The surface this binder covered was formed by a stretch of helix bearing a tyrosine, a threonine and a valine, together with a neighboring proline-rich loop, a second short helix and several acidic side chains. It belonged to the phosphoenolpyruvate synthase regulatory protein of Lactococcus, of which the sequence shown may be a single domain.

The target sequence was: MIISVFSYLRSASHQRTLNQTYFNRVAAIEFAVRYDDGKDPRGFKDADLVLLGISRTSKTPLSMYLANHNLKVANLPLLPEIPVPKEIYDVPKNKLIGLTTTISKLTDIRNNRLQALGLPEGSNYASIARIQGEINYANTIFEVLECPVINVDNRSIEEIAMLIQKKIRSSSSASFFSIPDIQMEVCLIT

The starting design, a 65-residue minibinder, was: DEEEEIKRRMKEAIKEALKLMPEEELEEYNSPIYSIKSKKVVILAYAKRKGIISKKELKKFLKAL

Here is the predicted structure of the unmutated complex.
């Protein structure tokens, strides 16, 4: 019952707990927005997780989903034109997650976008050589950082978050941030 | 001086890695989309993979790029 849920949430004990959880979530969301897109690498040292990947690997929606579970997430886009910031090499590898996709999937996504914009297929953005170079560069960065890698193809944000939790748990012997129940619906932008 | 020694050792590692890299890998980074620093990352990763440099040296070189 909707009214019953409101009454429960308004009890003094539950109100205080919900208010603290709300503030923690807001702080995590603000962190994810501030340190999205690799604009400020100084945030990597304060992050609970750093997500790395080429375009169309769901970094931003995933960081927002994880932020709603009180994780401070920073994102680093990987491009051969732009050297990775040196700050990434000081992040413990158990806080790094690489996100990847297949060449065929990315080719389809980029060609569909070109068609929607009325641009010709085979442009540099969608060329097989370009996409292969981006994937190969990202894989080199993942190798150098020795971070776990997750393929995002045909997976929901919730499924990817669960895989992240498994990778973090298996790579750590110490208490680590655990992802809370990820079965909950979230209003994340996709 | 320590920074100059790191840069000197890095140049030596790159030179050695380039002698061993298969042409397929060399062609991969010839594209103009790779920045000079990104090309060096690829070459240094190869050097570590082939045992030319250690993991600790790789990290030190990458931070000095």
């Amino acid at each position: 019952m909707i009214i019953s849920v409101f009454s429960y949430l308004r009890s003094a004990s539950h109100q205080r707990t919900l208010n603290q959880t709300y503030f923690n979530r807001v702080a995590a969301i603000e962190f994810a927005v501030r340190y999205d897109d690799g604009k400020d690498p100084r945030g990597f040292k304060d992050a609970d997780l750093v997500l790395l990947g080429i375009s169309r690997t769901s970094k931003t929606p995933l960081s927002m989903y994880l932020a709603n579970h009180n994780l401070k997430v920073a994102n680093l886009p990987l491009l051969p034109e732009i050297p990775v910031p040196k700050e990434i090499y000081d992040v413990p590898k158990n806080k790094l997650i690489g996100l990847t996709t297949t060449i065929s999937k990315l080719t389809d996504i980029r060609n569909n976008r070109l068609q929607a914009l009325g641009l010709p297929e085979g442009s540099n953005y969608a060329s097989i050589a370009r996409i292969q170079g981006e994937i190969n560069y990202a894989n080199t960065i993942f190798e150098v950082l020795e971070c776990p890698v997750i393929n995002v193809d045909n997976r929901s944000i919730e499924e990817i978050a669960m895989l992240i939790q498994k990778k973090i748990r298996s790579s750590s012997s110490a208490s680590f941030f655990s992802i809370p129940d990820i079965q909950m619906e979230v209003c994340l932008i996709t | 001086d320590e920074e100059e020694e790191i840069k000197r050792r890095m140049k030596e590692a790159i030179k050695e890695a380039l002698k061993l890299m298969p042409e397929e890998e060399l062609e991969e980074y010839n594209s103009p989309i790779y920045s000079i620093k990104s090309k060096k990352v690829v070459i240094l990763a190869y050097a570590k993979r082939k045992g030319i440099i250690s993991k600790k040296e790789l990290k030190k070189f990458l931070k000095a790029l």

All structures here were modeled, and every statement about binding is a prediction from a computed interface score, not a measurement.

At the outset, the binder's loop around Tyr34 lay against target Pro80 and Glu81. Its third helix reached target Tyr137 and Glu143, and its fourth covered target Tyr89 and Val144. Each candidate was made from the working design, the best one so far, and compared with it.

The first candidate, L62Q, replaced a fourth-helix leucine that rested on target Tyr89 and Val144. It was predicted to bind more weakly. The binder adopted a different pose, with Gln62 only grazing target Tyr22, Val26, Ile29 and Asn68. A polar amide was probably a poor substitute for leucine on that hydrophobic patch.

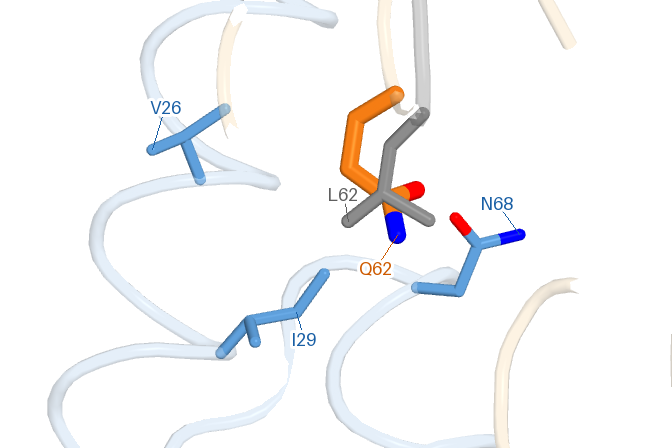
L62Q near target Val26, Ile29 and Asn68, with the old binder laid onto the new pose, the old side chain gray, the new one orange and target residues blue. Dashes in these pictures mark polar contacts in a single prediction; the text goes by what most predictions agree on, which may be fewer bonds.

K55R+L62Y changed the same leucine along with Lys55, which formed a salt bridge with target Glu146 and lay near the like charge of target Lys93. The pair was far inferior by the score. The binder could not be placed with confidence, so neither new side chain had contacts to interpret, and neither could be singled out.

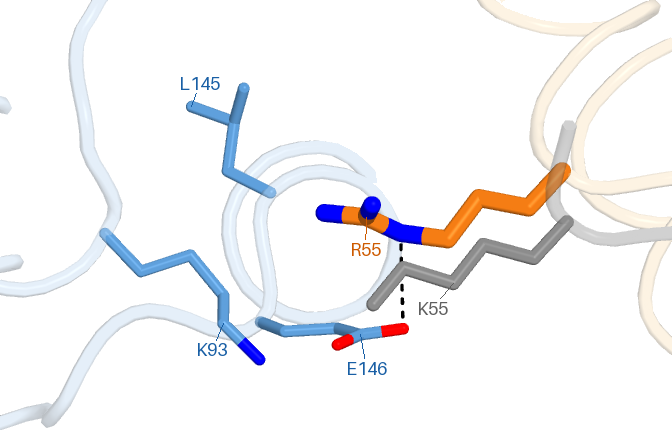
K55R, shown with target Lys93, Leu145 and Glu146.

In V42L+F61M, the third-helix valine had only brushed target Tyr137 and Thr140, and the fourth-helix phenylalanine had no stable contact with the target. This candidate was predicted to bind more tightly and became the working design. Leu42 packed against both target residues, and binder Arg49 gained packing on target Glu143, while Met61 remained out of contact. Leucine's longer reach offered a plausible explanation, though the pair alone could not establish it.

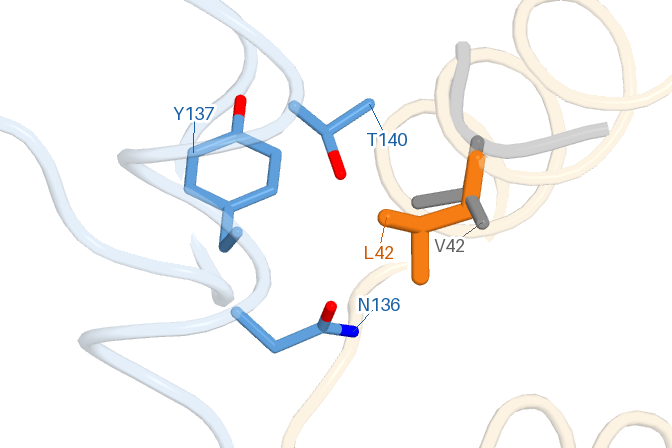
V42L beside target Asn136, Tyr137 and Thr140.

Y34H altered the loop tyrosine, which lay against target Pro80, Gly133 and Tyr137 and hydrogen-bonded to Asn136 and the Gly133 backbone. The substitution was computed to be strongly unfavorable. His34 kept only the contact with Pro80. The smaller ring apparently could not span the distance from the target's loop to its helix as tyrosine and its hydroxyl had.

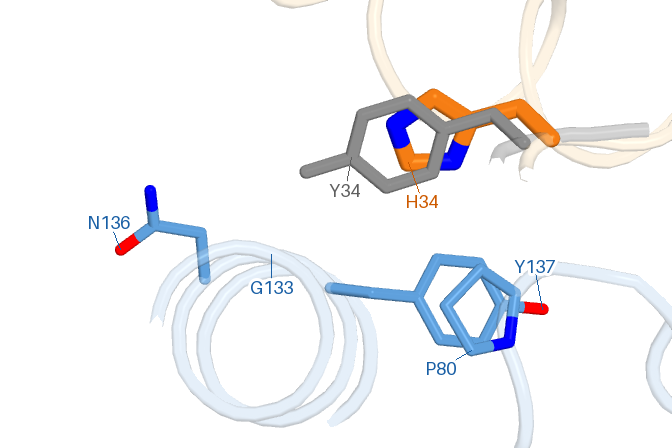
Y34H among target Pro80, Gly133, Asn136 and Tyr137.

L42V restored valine where leucine had been packing on target Tyr137 and Thr140, leaving Met61 in place. The score ranked it inferior. Val42 again scarcely reached those residues, and binder Arg49 lost its packing on target Glu143. This isolated a contribution from Leu42, probably through filling space that valine left open, and the leucine stayed.

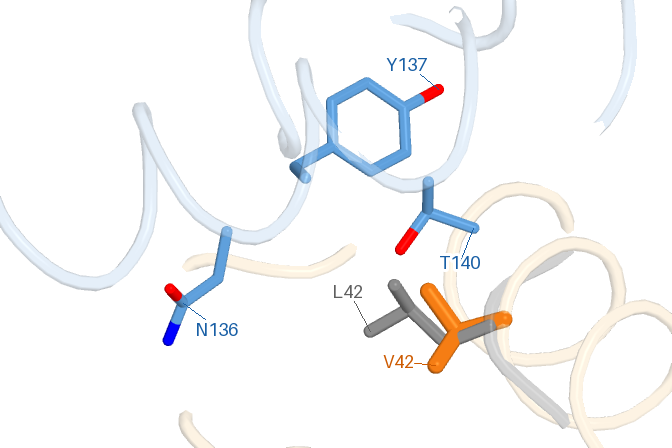
L42V with target Asn136, Tyr137 and Thr140.

One turn along the third helix, A45L replaced an alanine that made only slight contact with target Thr140 and Val144. Predicted binding was much weaker. Leu45 did pack on target Thr140, Glu143 and Val144, but binder Arg49 lost its packing on Glu143 and binder Leu58 lost Val144. The larger side chain seemed to crowd out neighbors that already served this surface.

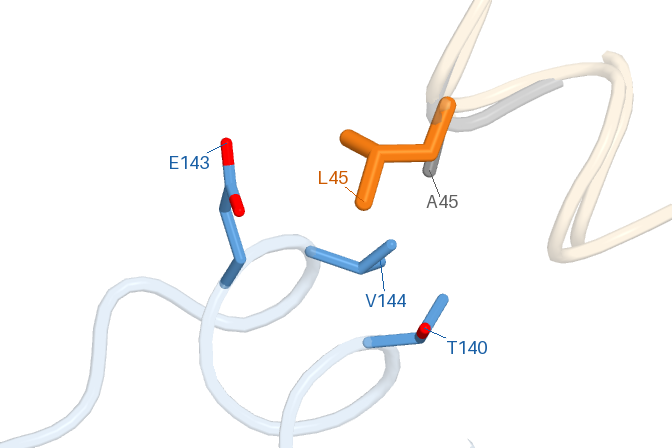
A45L facing target Thr140, Glu143 and Val144.

E25L changed a second-helix glutamate that had no consistent contact with the target. The candidate was superior by the score and took over as the working design, which now carried Leu25, Leu42 and Met61. Leu25 made no consistent contact either, so the interface did not explain the gain.

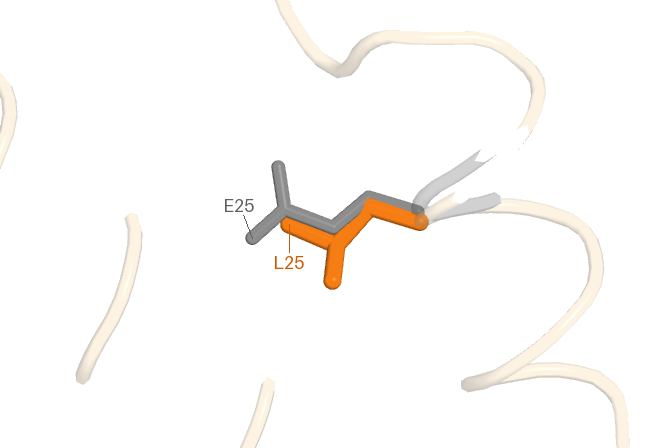
E25L, with no target residue close enough to be drawn.

K55H, this time alone, replaced the lysine that paired with target Glu146 near target Lys93. Predicted binding was essentially unchanged, and the substitution was not kept. His55 packed against Glu146 and hydrogen-bonded to it. Giving up the salt bridge may have been offset by that bond and by relief of the repulsion from Lys93.

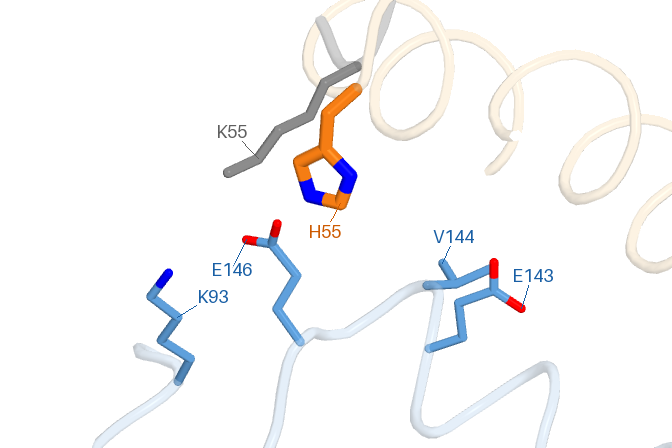
K55H alongside target Lys93, Glu143, Val144 and Glu146.

Back in the loop, I33S exchanged an isoleucine resting on target Pro80 and Gly133 for a small polar residue. The score was about level, so Ile33 remained. Ser33 touched and hydrogen-bonded to target Glu81. Binder Glu28 gained packing on target Asn136, and binder Ser35 and Ser38 added contacts with Pro80, but Tyr34 lost its bond to the Gly133 backbone. The gains and losses appeared to cancel.

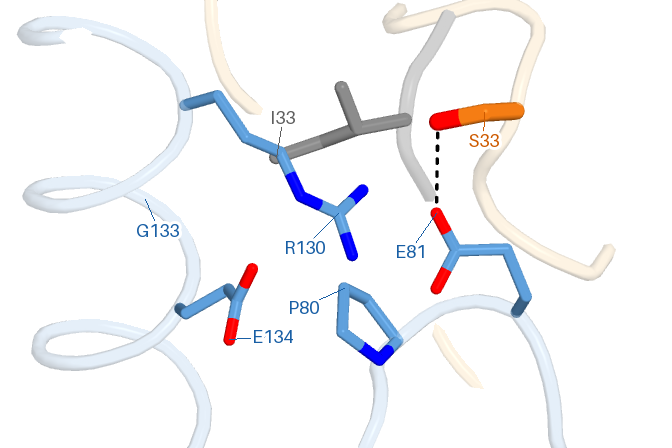
I33S near target Pro80, Glu81, Arg130, Gly133 and Glu134.

S35W replaced a loop serine that lay against target Glu81 and shared a backbone-to-backbone hydrogen bond with target Pro80. It was computed to be highly unfavorable. Trp35 retained both interactions, so the contacts gave no direct explanation. A bulky indole may simply have been hard to accommodate where the two backbones came so close.

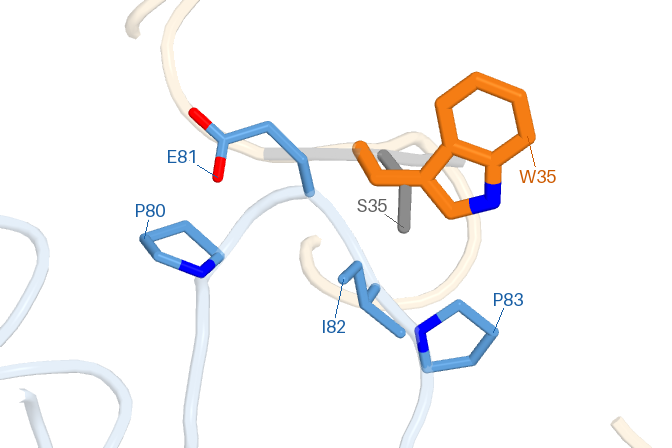
S35W against target Pro80, Glu81, Ile82 and Pro83.

L42I+K55H changed the leucine on target Tyr137 and Thr140 together with the lysine that paired with target Glu146. This candidate was predicted to bind far more weakly. His55 made the same contacts as before, while Ile42 kept Tyr137 but lost Thr140. Because K55H alone had been neutral, isoleucine was the likelier cause. Like valine, it branches next to the backbone, which may have limited its reach.

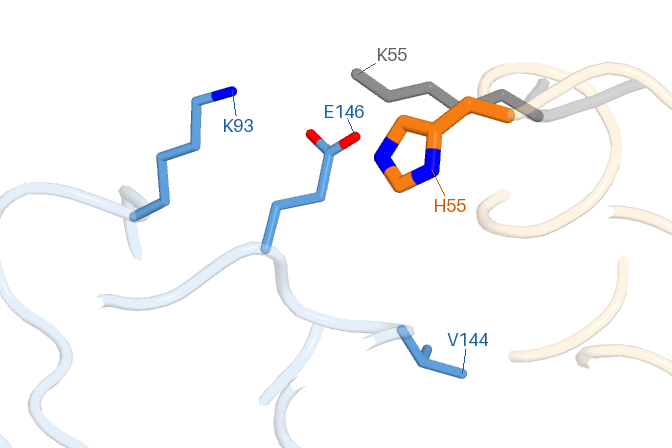
K55H from L42I+K55H, with target Lys93, Val144 and Glu146.

L42I+R49Y combined the same leucine substitution with one at Arg49, which packed on target Glu143 and formed a salt bridge with it. The result was markedly inferior by the score. Ile42 now only skimmed target Thr140, and Tyr49 held no lasting contact. Both hydrophobic packing and a charge pair had gone, and their separate costs could not be told apart.

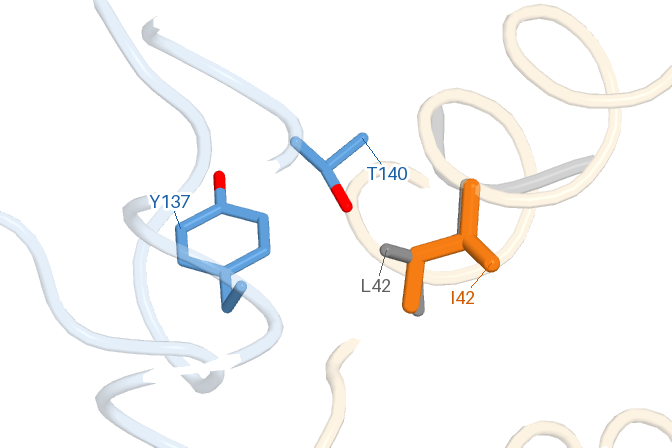
L42I from L42I+R49Y, with target Tyr137 and Thr140.

S35A+K59L replaced the serine on target Pro80 and Glu81, and a fourth-helix lysine at the edge of target Tyr89. The pair was computed to be roughly neutral and was not carried forward. Ala35 kept the serine's contacts and added target Pro83, Leu59 stayed peripheral, and binder Tyr34 lost its bond to the target's Gly133 backbone. Taken with the tryptophan result, this suggested that small size mattered more than a hydroxyl at position 35.

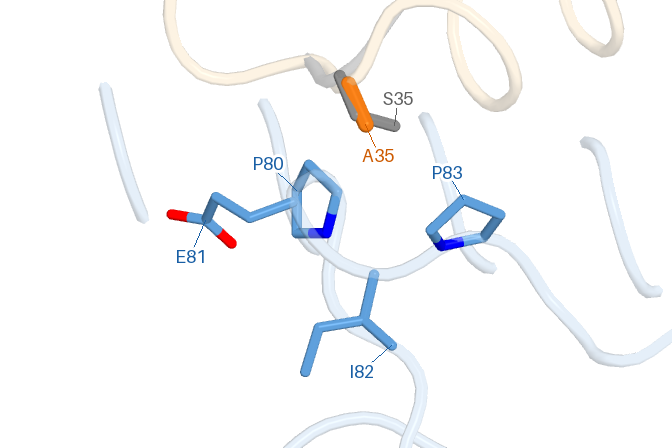
S35A beside target Pro80, Glu81, Ile82 and Pro83.

L58F put an aromatic ring in place of the fourth-helix leucine that sat on target Val144. Much weaker binding was predicted. Phe58 still touched Val144, and binder Glu28 gained packing on target Asn136, but binder Leu62 lost Val144 and Lys55 lost its packing on target Glu146. As at position 45, extra bulk seemed to displace useful neighbors.

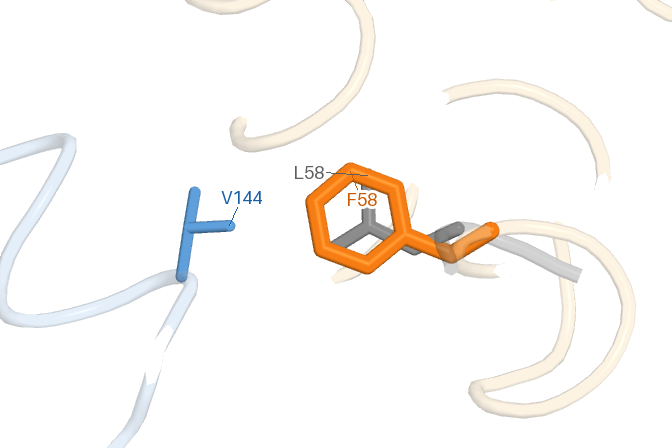
L58F next to target Val144.

R49K kept the positive charge of the arginine that both packed on and paired with target Glu143. It was computed to be very unfavorable. Lys49 preserved the salt bridge but lost the packing. Charge alone appeared insufficient here, perhaps because arginine's broad, flat guanidinium group could lie against the glutamate in a way that lysine could not.

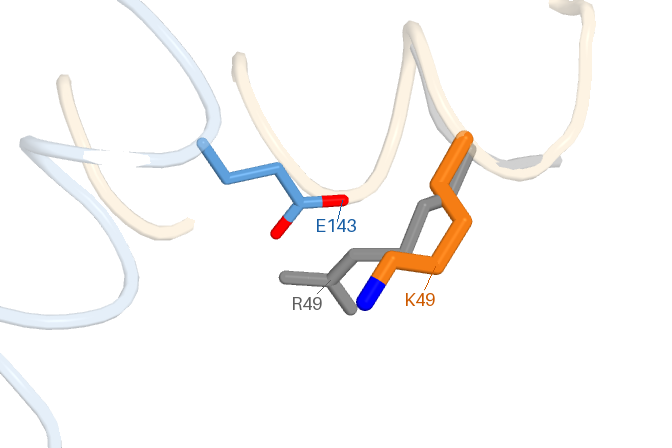
R49K opposite target Glu143.

I33H+L62V changed the isoleucine on target Pro80 and Gly133 and the leucine on target Tyr89 and Val144. The score placed it far below the working design. His33 touched Pro80 and Glu81 and made a backbone hydrogen bond with the latter, while Val62 kept both of leucine's partners. Binder Lys48 gained a salt bridge to target Glu143 and Lys55 was no longer near target Lys93, but Arg49 lost its packing. That loss may have contributed, though neither substitution could be blamed individually.

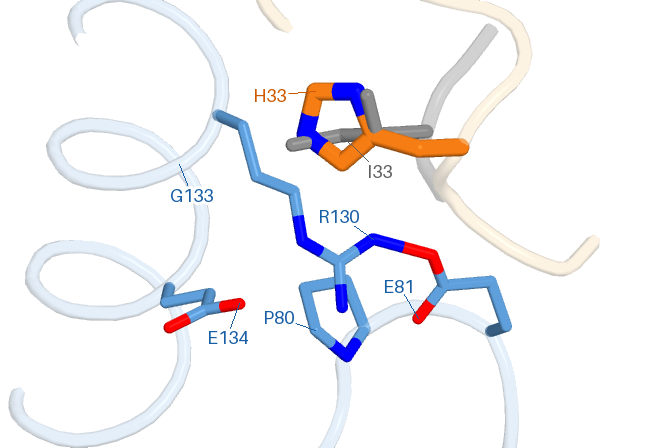
I33H from I33H+L62V, with target Pro80, Glu81, Arg130, Gly133 and Glu134.

I33L swapped the isoleucine on target Pro80 and Gly133 for its isomer. Predicted binding hardly moved, and the working design stood. Leu33 kept Gly133 and traded Pro80 for target Arg130. Like the serine result, this suggested that position 33 could use alternative contacts at little cost.

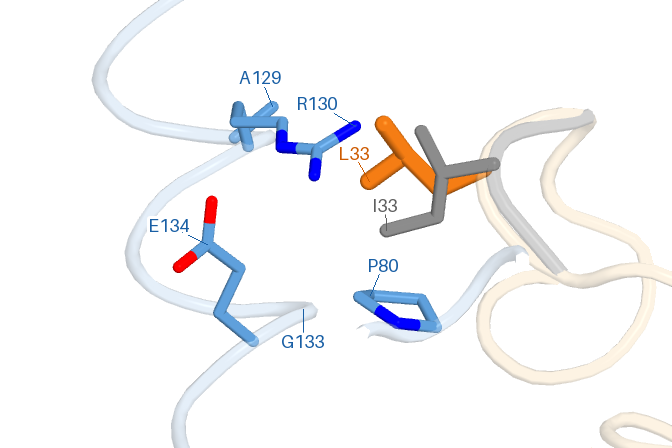
I33L near target Pro80, Ala129, Arg130, Gly133 and Glu134.

The best design overall therefore carried E25L+V42L+F61M. It was predicted to bind far more tightly than the starting design, and its interface was modeled with confidence.

Its sequence was: DEEEEIKRRMKEAIKEALKLMPEELLEEYNSPIYSIKSKKVLILAYAKRKGIISKKELKKMLKAL

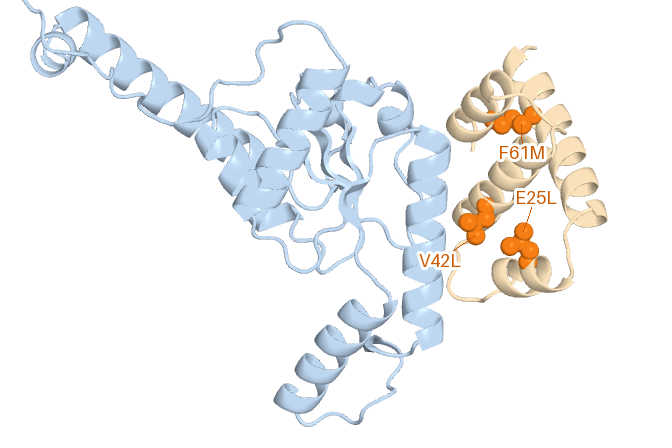
The whole final complex, with the target pale blue, the binder pale orange and the side chains that differ from the start as orange spheres.

What the predictions favored against this target began with a close-fitting binder loop. Tyr34 spanned target Pro80 and Tyr137 and bonded to the Gly133 backbone, while a small residue at position 35 accompanied backbone pairing with Pro80. Binder Ser38 hydrogen-bonded to Pro80 and Tyr137, although it was never varied.

Along the helices, the predictions favored leucine at position 42 for target Tyr137 and Thr140, a small alanine at 45, and arginine at 49 for both charge and packing against target Glu143. Leucines at 58 and 62 covered target Val144, with the latter also on Tyr89, and the untested Lys63 paired with target Asp90. Position 55 accepted lysine or histidine opposite target Glu146, and position 33 accepted isoleucine, leucine or serine. Leu25 was favored for reasons the contacts did not reveal, and Met61 was never assessed alone.

The predictions argued against added bulk at positions 35, 45 and 58, branching next to the backbone at 42, histidine at 34, lysine at 49 and glutamine at 62. On this surface, they favored side chains sized to reach the target while leaving their neighbors' contacts intact.